# Side chains at a nanobody interface with a CpXC domain-containing protein

The target, a CpXC domain-containing protein: MVKVKYKVACPFCKTQHESEIDMAYRKDKKFNVRKSNKNLHICKNEKCSKEFIVEIDSHGGVSSMPTKSAEKDGIFPWEMIVDGKIVSIEEN

The starting binder, a 125-residue nanobody: DVQLVESGGGLVNPGGSLRLSCAASGRTSSTYIMGWFRQAPGKEREFVVAIARLGYTDDAVSLEGRFTISRDNAKNTVYLQINSLRPEDTAVYYCASIEAGEILNMESESSYSYWGQGTLVTVSS

The predicted pose of the binder on its target:
Amino acid sequence: MVKVKYKVACPFCKTQHESEIDMAYRKDKKFNVRKSNKNLHICKNEKCSKEFIVEIDSHGGVSSMPTKSAEKDGIFPWEMIVDGKIVSIEEN
Amino acid sequence: DVQLVESGGGLVNPGGSLRLSCAASGRTSSTYIMGWFRQAPGKEREFVVAIARLGYTDDAVSLEGRFTISRDNAKNTVYLQINSLRPEDTAVYYCASIEAGEILNMESESSYSYWGQGTLVTVSS
């Protein structure tokens, strides 16, 4: 397992978030996204406080997006994807 | 603190259905995420499905939608509907929860702070 630290903005209010997730590698040294690759965030901006998902793909691409529960308000997650980035990878 | 109590386990025939319940008592903030794991004999405990308080769900892809989670926030209870039961579904099923926080990984066993004692589901062969 490795600790992946990332930066990403809330898709709603653009407040920057920095956090980490433990991930595993595949034999080909890409990330194993079937193990663990998502964090559910509650935006730290108190005026926002909305839920959003951060997802890291097998190549290390970082995205934030609303949860699908936002569809009740006419917000579709794929229309509000915000790119983030990995800032470090550390062994546990 | 929170206590999690599973119920609904038992012996069922292949192709049958079963509904498991997990009732939570204690601090409401301790059950923002509620989820189900299972451990078959001789295997590691594995993630099945989880649900957040606002209704976001995350389920294991390998289970092909046969497992449906629902949540009654007023009763602080989650339900696991298991359909089309197969002998390989035989396992102890555990309810678990993650307390409220800014960042929650629903798929990782180590994220879950509170665990029930488990309920056995046996599918006859």

The target site centred on a strand running from Lys38 to Ile42, flanked by loop residues Arg34 to Ser36 and Lys44. Other strands supplied Tyr6, Ser19, Ile21, Glu51 and Ile53, while Thr67 lay in a loop and Ser69 in a helix. Numbering is sequential along each chain, not by an antibody scheme.

Nothing here was measured: every structure and outcome is a prediction. Each variant was made from, and compared with, the best design so far, called the template.

## 1. Ile103→Thr

Ile103 lay in the binder's CDR3 and had no assignable contacts, since the starting nanobody could not be placed reliably on the target. Ile103→Thr made for a far better predicted binder, which became the template.

Thr103 hydrogen-bonded to target Ser19 and packed against Asn39 and His41. A smaller side chain bearing a hydroxyl probably suited these polar neighbours better than isoleucine.

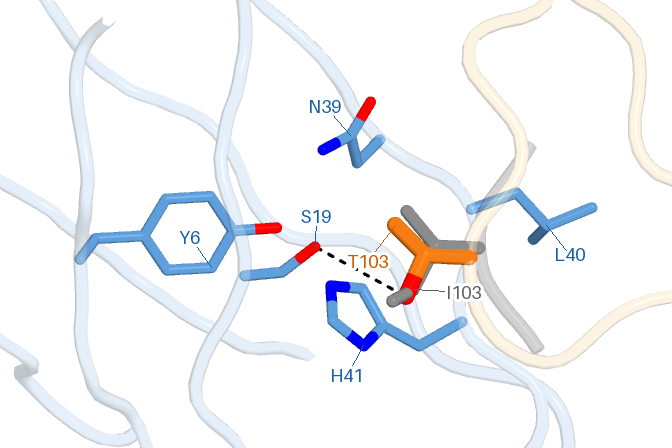
Ile103→Thr near target Ser19, Asn39 and His41, with the old side chain gray, the new one orange and target residues blue. Here and below, any dashes link polar atoms that lie close in one sampled model; a bond that most other predictions lack is treated as absent in the text.

## 2. Glu102→Gly + Glu107→Gln

In CDR3, Glu102 shared a backbone hydrogen bond with target Ile42, while Glu107 touched Ser36 and bonded to the Asn37 backbone. Following both substitutions, the complex showed essentially unchanged predicted binding, and the template stayed.

Gly102 kept the backbone bond, which needs no side chain. Gln107 left target Ser36 and bonded to the backbones of Asn37 and Lys38. Neither negative charge appeared essential, although opposing effects could have cancelled.

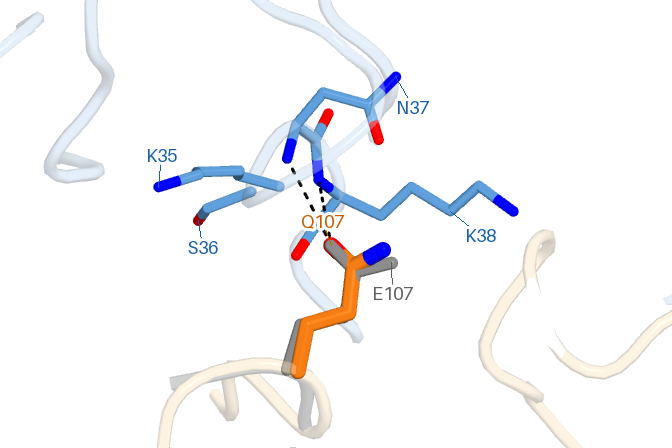
Glu107→Gln beside target Ser36, Asn37 and Lys38.

## 3. Tyr32→Val + Asp58→Glu

Tyr32 in CDR1 rested on target Ile42 and hydrogen-bonded to Glu51; Asp58 in CDR2 formed a salt bridge with Lys38. The sequence containing both substitutions was predicted to bind far more loosely and was dropped.

No reliable pose emerged. Valine lacks tyrosine's reach and hydroxyl, and glutamate holds its charge farther out, so either could have been responsible.

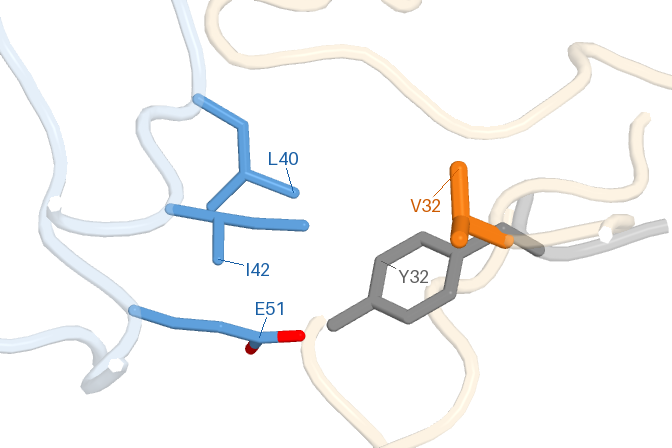
Tyr32→Val near target Leu40, Ile42 and Glu51.

## 4. Gly55→Arg + Glu107→Asp

Gly55 in CDR2 only grazed target Ser69, and Glu107 contacted Ser36 and the Asn37 backbone. Introduced into the template, the pair produced a large loss in predicted binding and was discarded.

The binder's position became uncertain. Arginine added bulk and positive charge, while aspartate may have fallen short of the target backbone; their effects could not be separated.

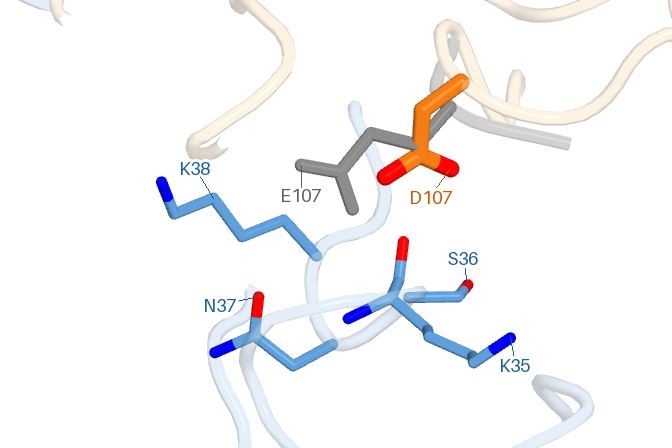
Glu107→Asp beside target Ser36, Asn37 and Lys38.

## 5. Asn105→Gln

Asn105 in CDR3 hydrogen-bonded to target Ser36. Lengthening it to glutamine made for a worse predicted binder, so asparagine stayed.

Gln105 kept that bond, touched target Ile21 and bonded to the Asp22 backbone. Binder Leu104 gained packing on target Leu40 and binder Glu107 a bond to Ser36, but binder Tyr56 lost its contact with Leu40. The longer side chain may have shifted the binder unfavourably, though the contacts did not clearly explain the loss.

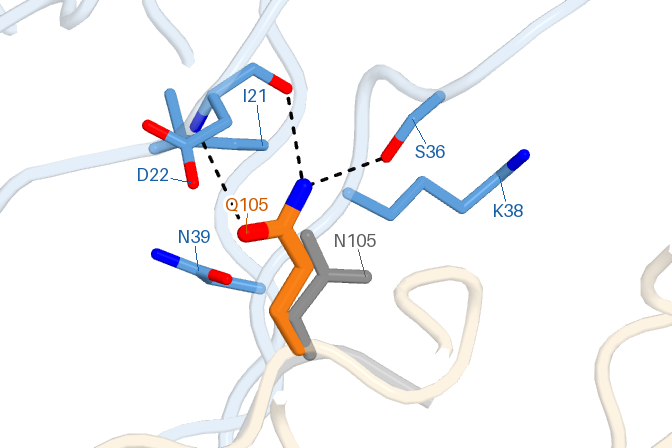
Asn105→Gln among target Ile21, Asp22 and Ser36.

## 6. Gly55→Thr + Tyr56→Thr

Gly55 brushed target Ser69. Its CDR2 neighbour Tyr56 lay against Leu40, Ile53 and Thr67, and its backbone bonded to Ser69. Following these substitutions, the modelled complex showed severely impaired binding, and the template stood.

There was no dependable pose. Threonine probably could not cover the largely nonpolar patch beneath the tyrosine ring, although a branched residue at 55 might also have strained the loop.

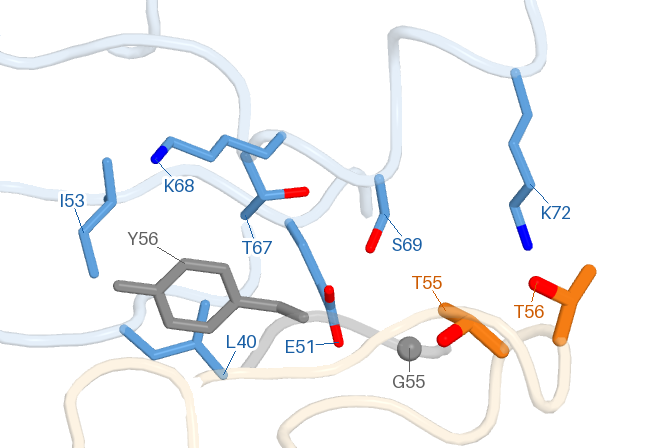
Gly55→Thr + Tyr56→Thr laid onto the template's pose, near target Leu40, Ile53, Thr67 and Ser69.

## 7. Leu54→Tyr + Tyr56→Leu

These CDR2 substitutions swapped Leu54, which touched target Glu51, with Tyr56, which covered Leu40, Ile53 and Thr67. The swapped sequence was predicted to bind much more loosely and was set aside.

Again the binder found no settled placement. Leucine may have been a poor substitute for the flat ring at 56, or tyrosine too bulky at 54.

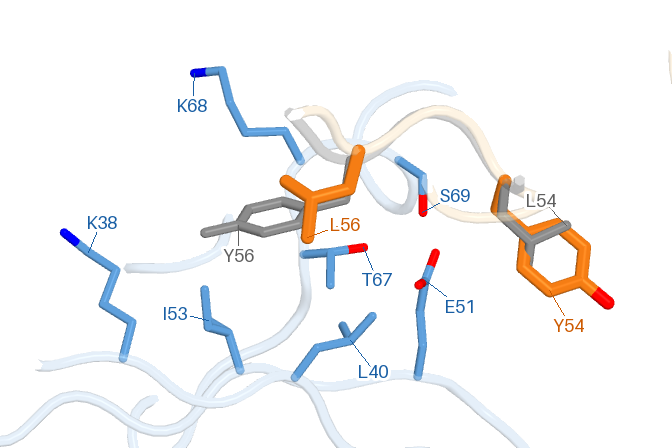
Leu54→Tyr + Tyr56→Leu near target Leu40, Glu51, Ile53 and Thr67.

## 8. Leu54→Ala

Leu54 leaned on target Glu51. Trimming it to alanine produced little net change in predicted binding, and the template kept leucine.

Ala54 made only glancing contact with target Glu51 and Ser69, and binder Tyr56 slipped off target Leu40. Leucine against a charged residue presumably contributed little. Losing the Leu40 contact was tolerated here, so that alone was unlikely to explain variant 5.

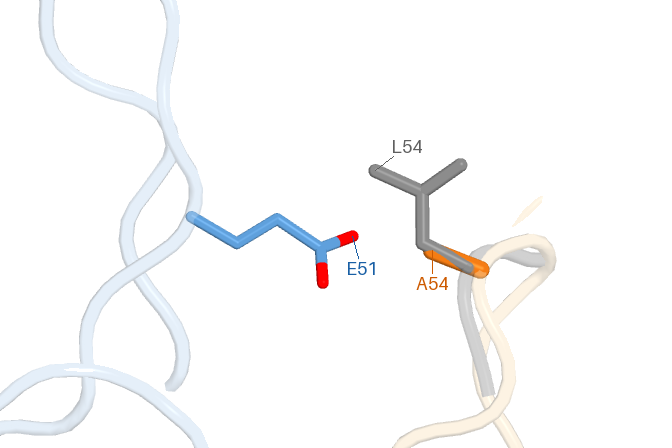
Leu54→Ala beside target Glu51.

## 9. Glu102→Val

Glu102 met target Ile42 through its backbone. Glu102→Val made for a worse predicted binder and was not retained.

Val102 preserved the backbone bond but added no packing, so the contacts left the decline unexplained. Branching close to the main chain may have fitted poorly here.

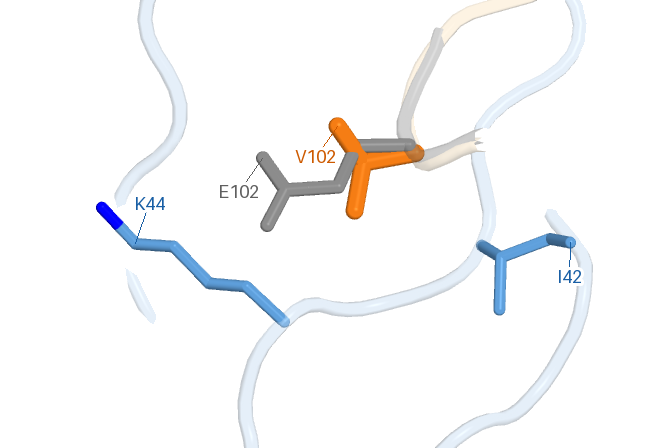
Glu102→Val near target Ile42 and Lys44.

## 10. Tyr32→Lys + Thr103→Ser

Tyr32 engaged target Ile42 and Glu51, while Thr103 bonded to Ser19 and rested against Asn39 and His41. Following both substitutions, predicted binding was greatly impaired, and neither was kept.

Lys32 still touched target Ile42 but formed no bond to Glu51, despite its opposite charge. Ser103 hydrogen-bonded to Ser19, Asn39 and His41 but stopped packing on Asn39, and binder Tyr56 lost target Leu40. The added hydrogen bonds apparently did not offset losing the ring, the threonine methyl, or both.

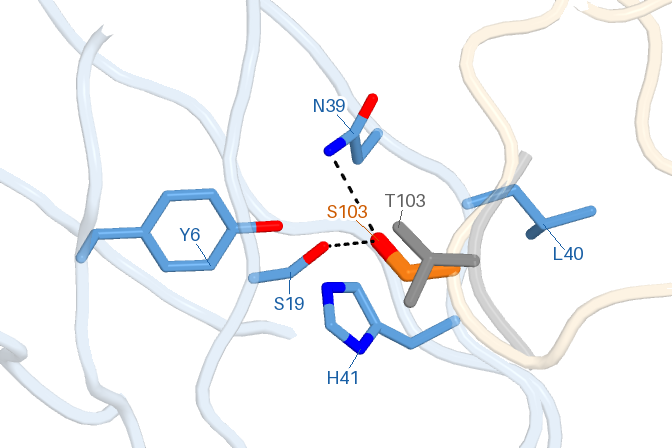
Thr103→Ser among target Ser19, Asn39 and His41.

## 11. Gly55→His

Gly55 had only a marginal contact with target Ser69. The sequence containing Gly55→His was predicted to bind about as tightly, leaving the template in place.

His55 made no persistent target contact and probably faced solvent. Glycine was thus not indispensable, which pointed tentatively to the accompanying substitutions in variants 4 and 6.

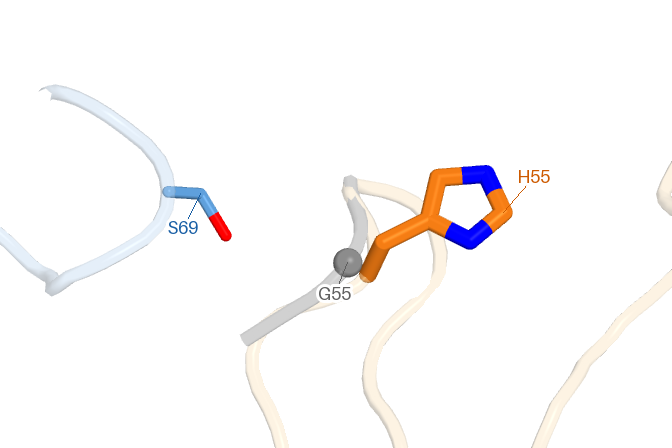
Gly55→His near target Ser69.

## 12. Glu102→Leu + Glu107→Gln

Glu102 was backbone-bonded to target Ile42, and Glu107 contacted Ser36 and the Asn37 backbone. Together, these substitutions produced a gain in predicted binding, and the variant became the template.

Leu102 kept the backbone bond and added packing on target Ile42. Gln107 packed against Ser36 and Lys38, bonding to Asn37 and to the backbones of Asn37 and Lys38. Binder Thr103 lost its bond to target Ser19.

Variant 2 differed only in having glycine at 102, so leucine mattered, at least alongside Gln107. It probably reached nonpolar surface that valine could not. Glutamine's own contribution remained unknown.

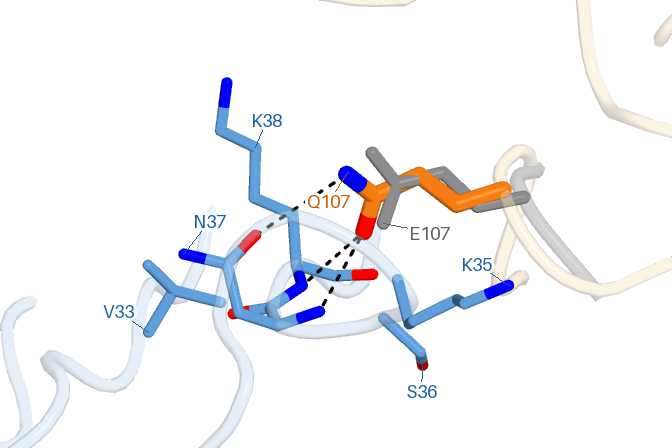
Glu107→Gln beside target Ser36, Asn37 and Lys38.

## 13. Asp58→Ser + Thr103→Val

Asp58 paired with target Lys38, and Thr103 packed against Asn39 and His41. The two substitutions made for a worse predicted binder and were dropped.

Ser58 had no lasting target contact. Val103 packed on Ser19, Asn39 and His41, while binder Tyr32 lost target Ile42. Removing the salt bridge or placing a methyl among polar residues could each have been costly.

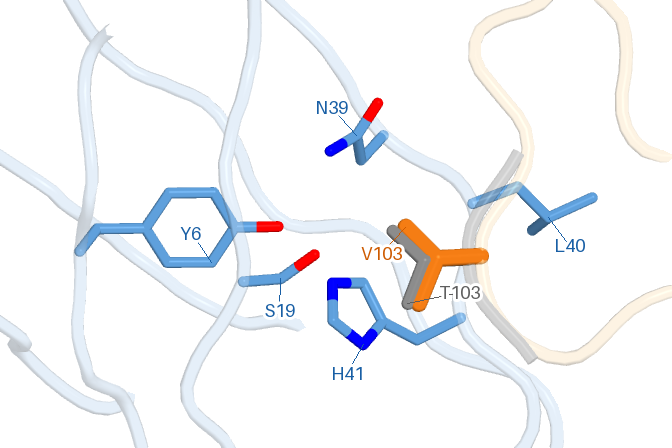
Thr103→Val among target Ser19, Asn39 and His41.

## 14. Tyr56→Trp + Thr103→Ile

Tyr56 covered target Leu40, Ile53 and Thr67 and was backbone-bonded to Ser69; Thr103 touched Asn39 and His41. Following this pair, the complex showed sharply impaired predicted binding, and the template was retained.

No trustworthy pose remained. Ile103 had also been present in the unplaced starting design, making it a plausible cause, so tryptophan could not be judged separately.

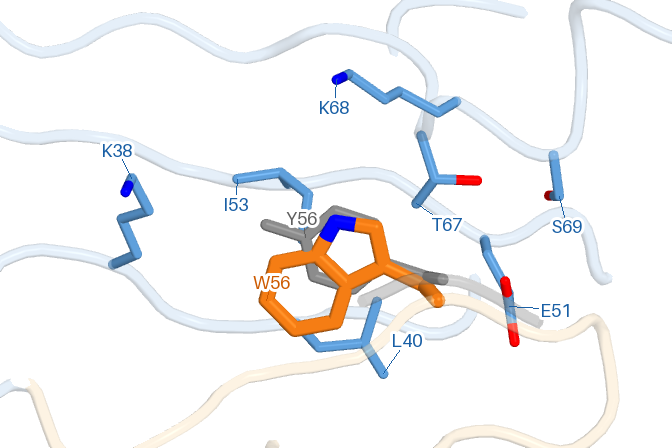
Tyr56→Trp near target Leu40, Ile53, Thr67 and Ser69.

## 15. Leu104→Gln

Leu104 in CDR3 shared a backbone hydrogen bond with target Leu40. The sequence containing Leu104→Gln was predicted to bind far more loosely and was discarded.

The backbone bond survived, and binder Thr103 gained a bond to target His41, so the contacts did not account for the loss. A polar amide was probably unfavourable beside the target's hydrophobic Leu40.

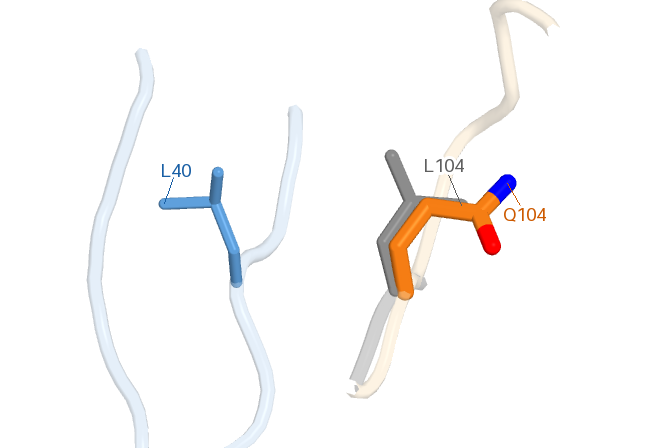
Leu104→Gln beside target Leu40.

## 16. Leu104→Tyr

Leu104 again began with its backbone bond to target Leu40. Introduced into the template, tyrosine produced a gain in predicted binding and was carried forward.

Tyr104 kept the bond and packed across target Leu40 and Ile42, and binder Asn105 came against target Ile21. Binder Asp58 lost its salt bridge to target Lys38, and binder Gln107 its bonds to the Asn37 and Lys38 backbones. Covering hydrophobic surface with a broad ring apparently outweighed those polar contacts.

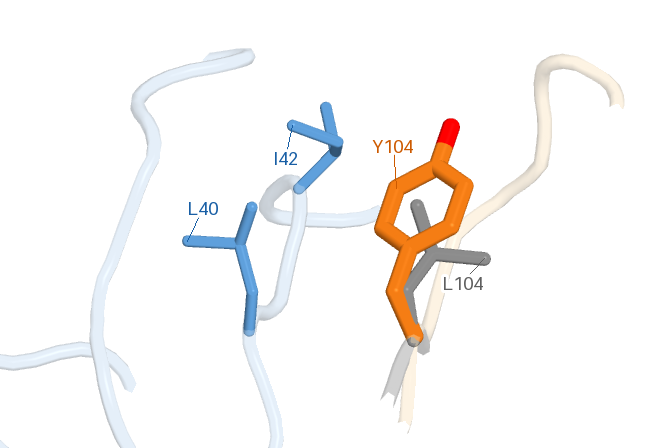
Leu104→Tyr against target Leu40 and Ile42.

## 17. Leu102→Thr + Tyr104→Asn

Leu102 packed on target Ile42 and Lys44, and Tyr104 on Leu40 and Ile42, each also bonding backbone to backbone. Replacing both made for a far worse predicted binder, so the template stayed.

Thr102 lost its backbone bond and merely skimmed target Leu40, His41 and Ile42. Asn104 bonded to the Leu40 backbone but no longer packed. Binder Thr103 regained its bond to target Ser19, while binder Asn105 and Met106 lost target Ile21 and Leu40, respectively. Small polar residues probably left the hydrophobic face poorly covered, although neither substitution was isolated.

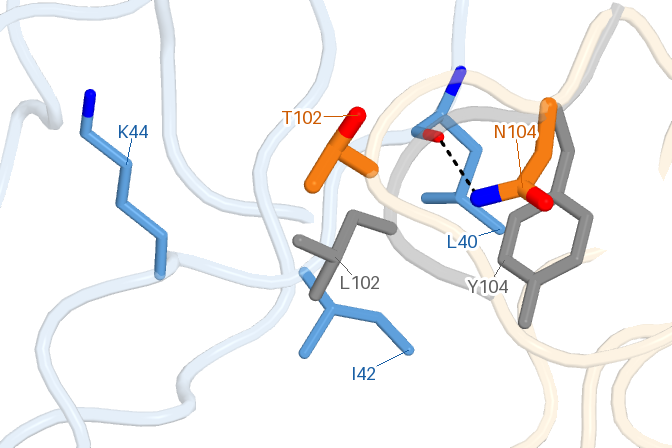
Leu102→Thr + Tyr104→Asn near target Leu40, Ile42 and Lys44.

## 18. Asn105→Asp

Asn105 touched target Ile21 and hydrogen-bonded to Ser36. Following Asn105→Asp, the complex showed about the same predicted binding, and asparagine was kept.

Asp105 preserved both interactions. Considered alongside the glutamine variant, this suggested that length mattered more than charge here.

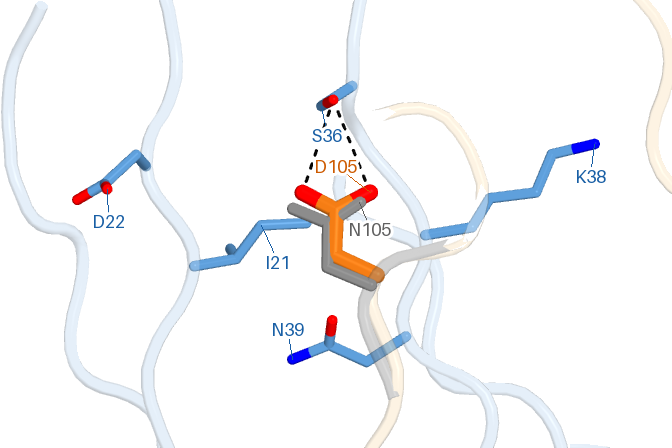
Asn105→Asp near target Ile21 and Ser36.

## What the predictions favoured

The best design was variant 16, carrying Glu102→Leu + Ile103→Thr + Leu104→Tyr + Glu107→Gln. It had a confidently modelled interface and was predicted to bind far better than the start.

Its sequence: DVQLVESGGGLVNPGGSLRLSCAASGRTSSTYIMGWFRQAPGKEREFVVAIARLGYTDDAVSLEGRFTISRDNAKNTVYLQINSLRPEDTAVYYCASIEAGLTYNMQSESSYSYWGQGTLVTVSS

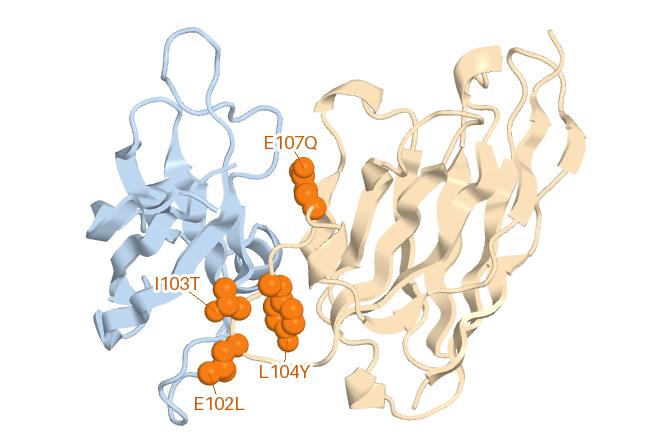
The whole final complex, with the target pale blue, the binder pale orange and side chains that differ from the start as orange spheres.

The predictions favoured a CDR3 paired backbone to backbone with target Leu40 and Ile42, with side chains matched to each face of that strand. The hydrophobic face suited leucine at binder position 102 and tyrosine at 104, with Met106 also touching Leu40. The polar face, at target Asn39 and His41, suited threonine at 103. Position 105 accepted a short polar residue, asparagine or aspartate, between target Ile21 and Ser36.

Binder Tyr32, against target Ile42 and Glu51, and Tyr56, over Leu40, Ile53 and Thr67, seemed worth preserving, although each was only ever replaced together with another residue. Positions 54 and 55 tolerated alanine and histidine, respectively, and the polar contacts of Asp58 and Gln107 could be traded for better packing.

The predictions disfavoured valine at 102, isoleucine at 103, a polar amide at 104 and the longer glutamine at 105. Extra hydrogen bonds alone were a poor guide to predicted binding.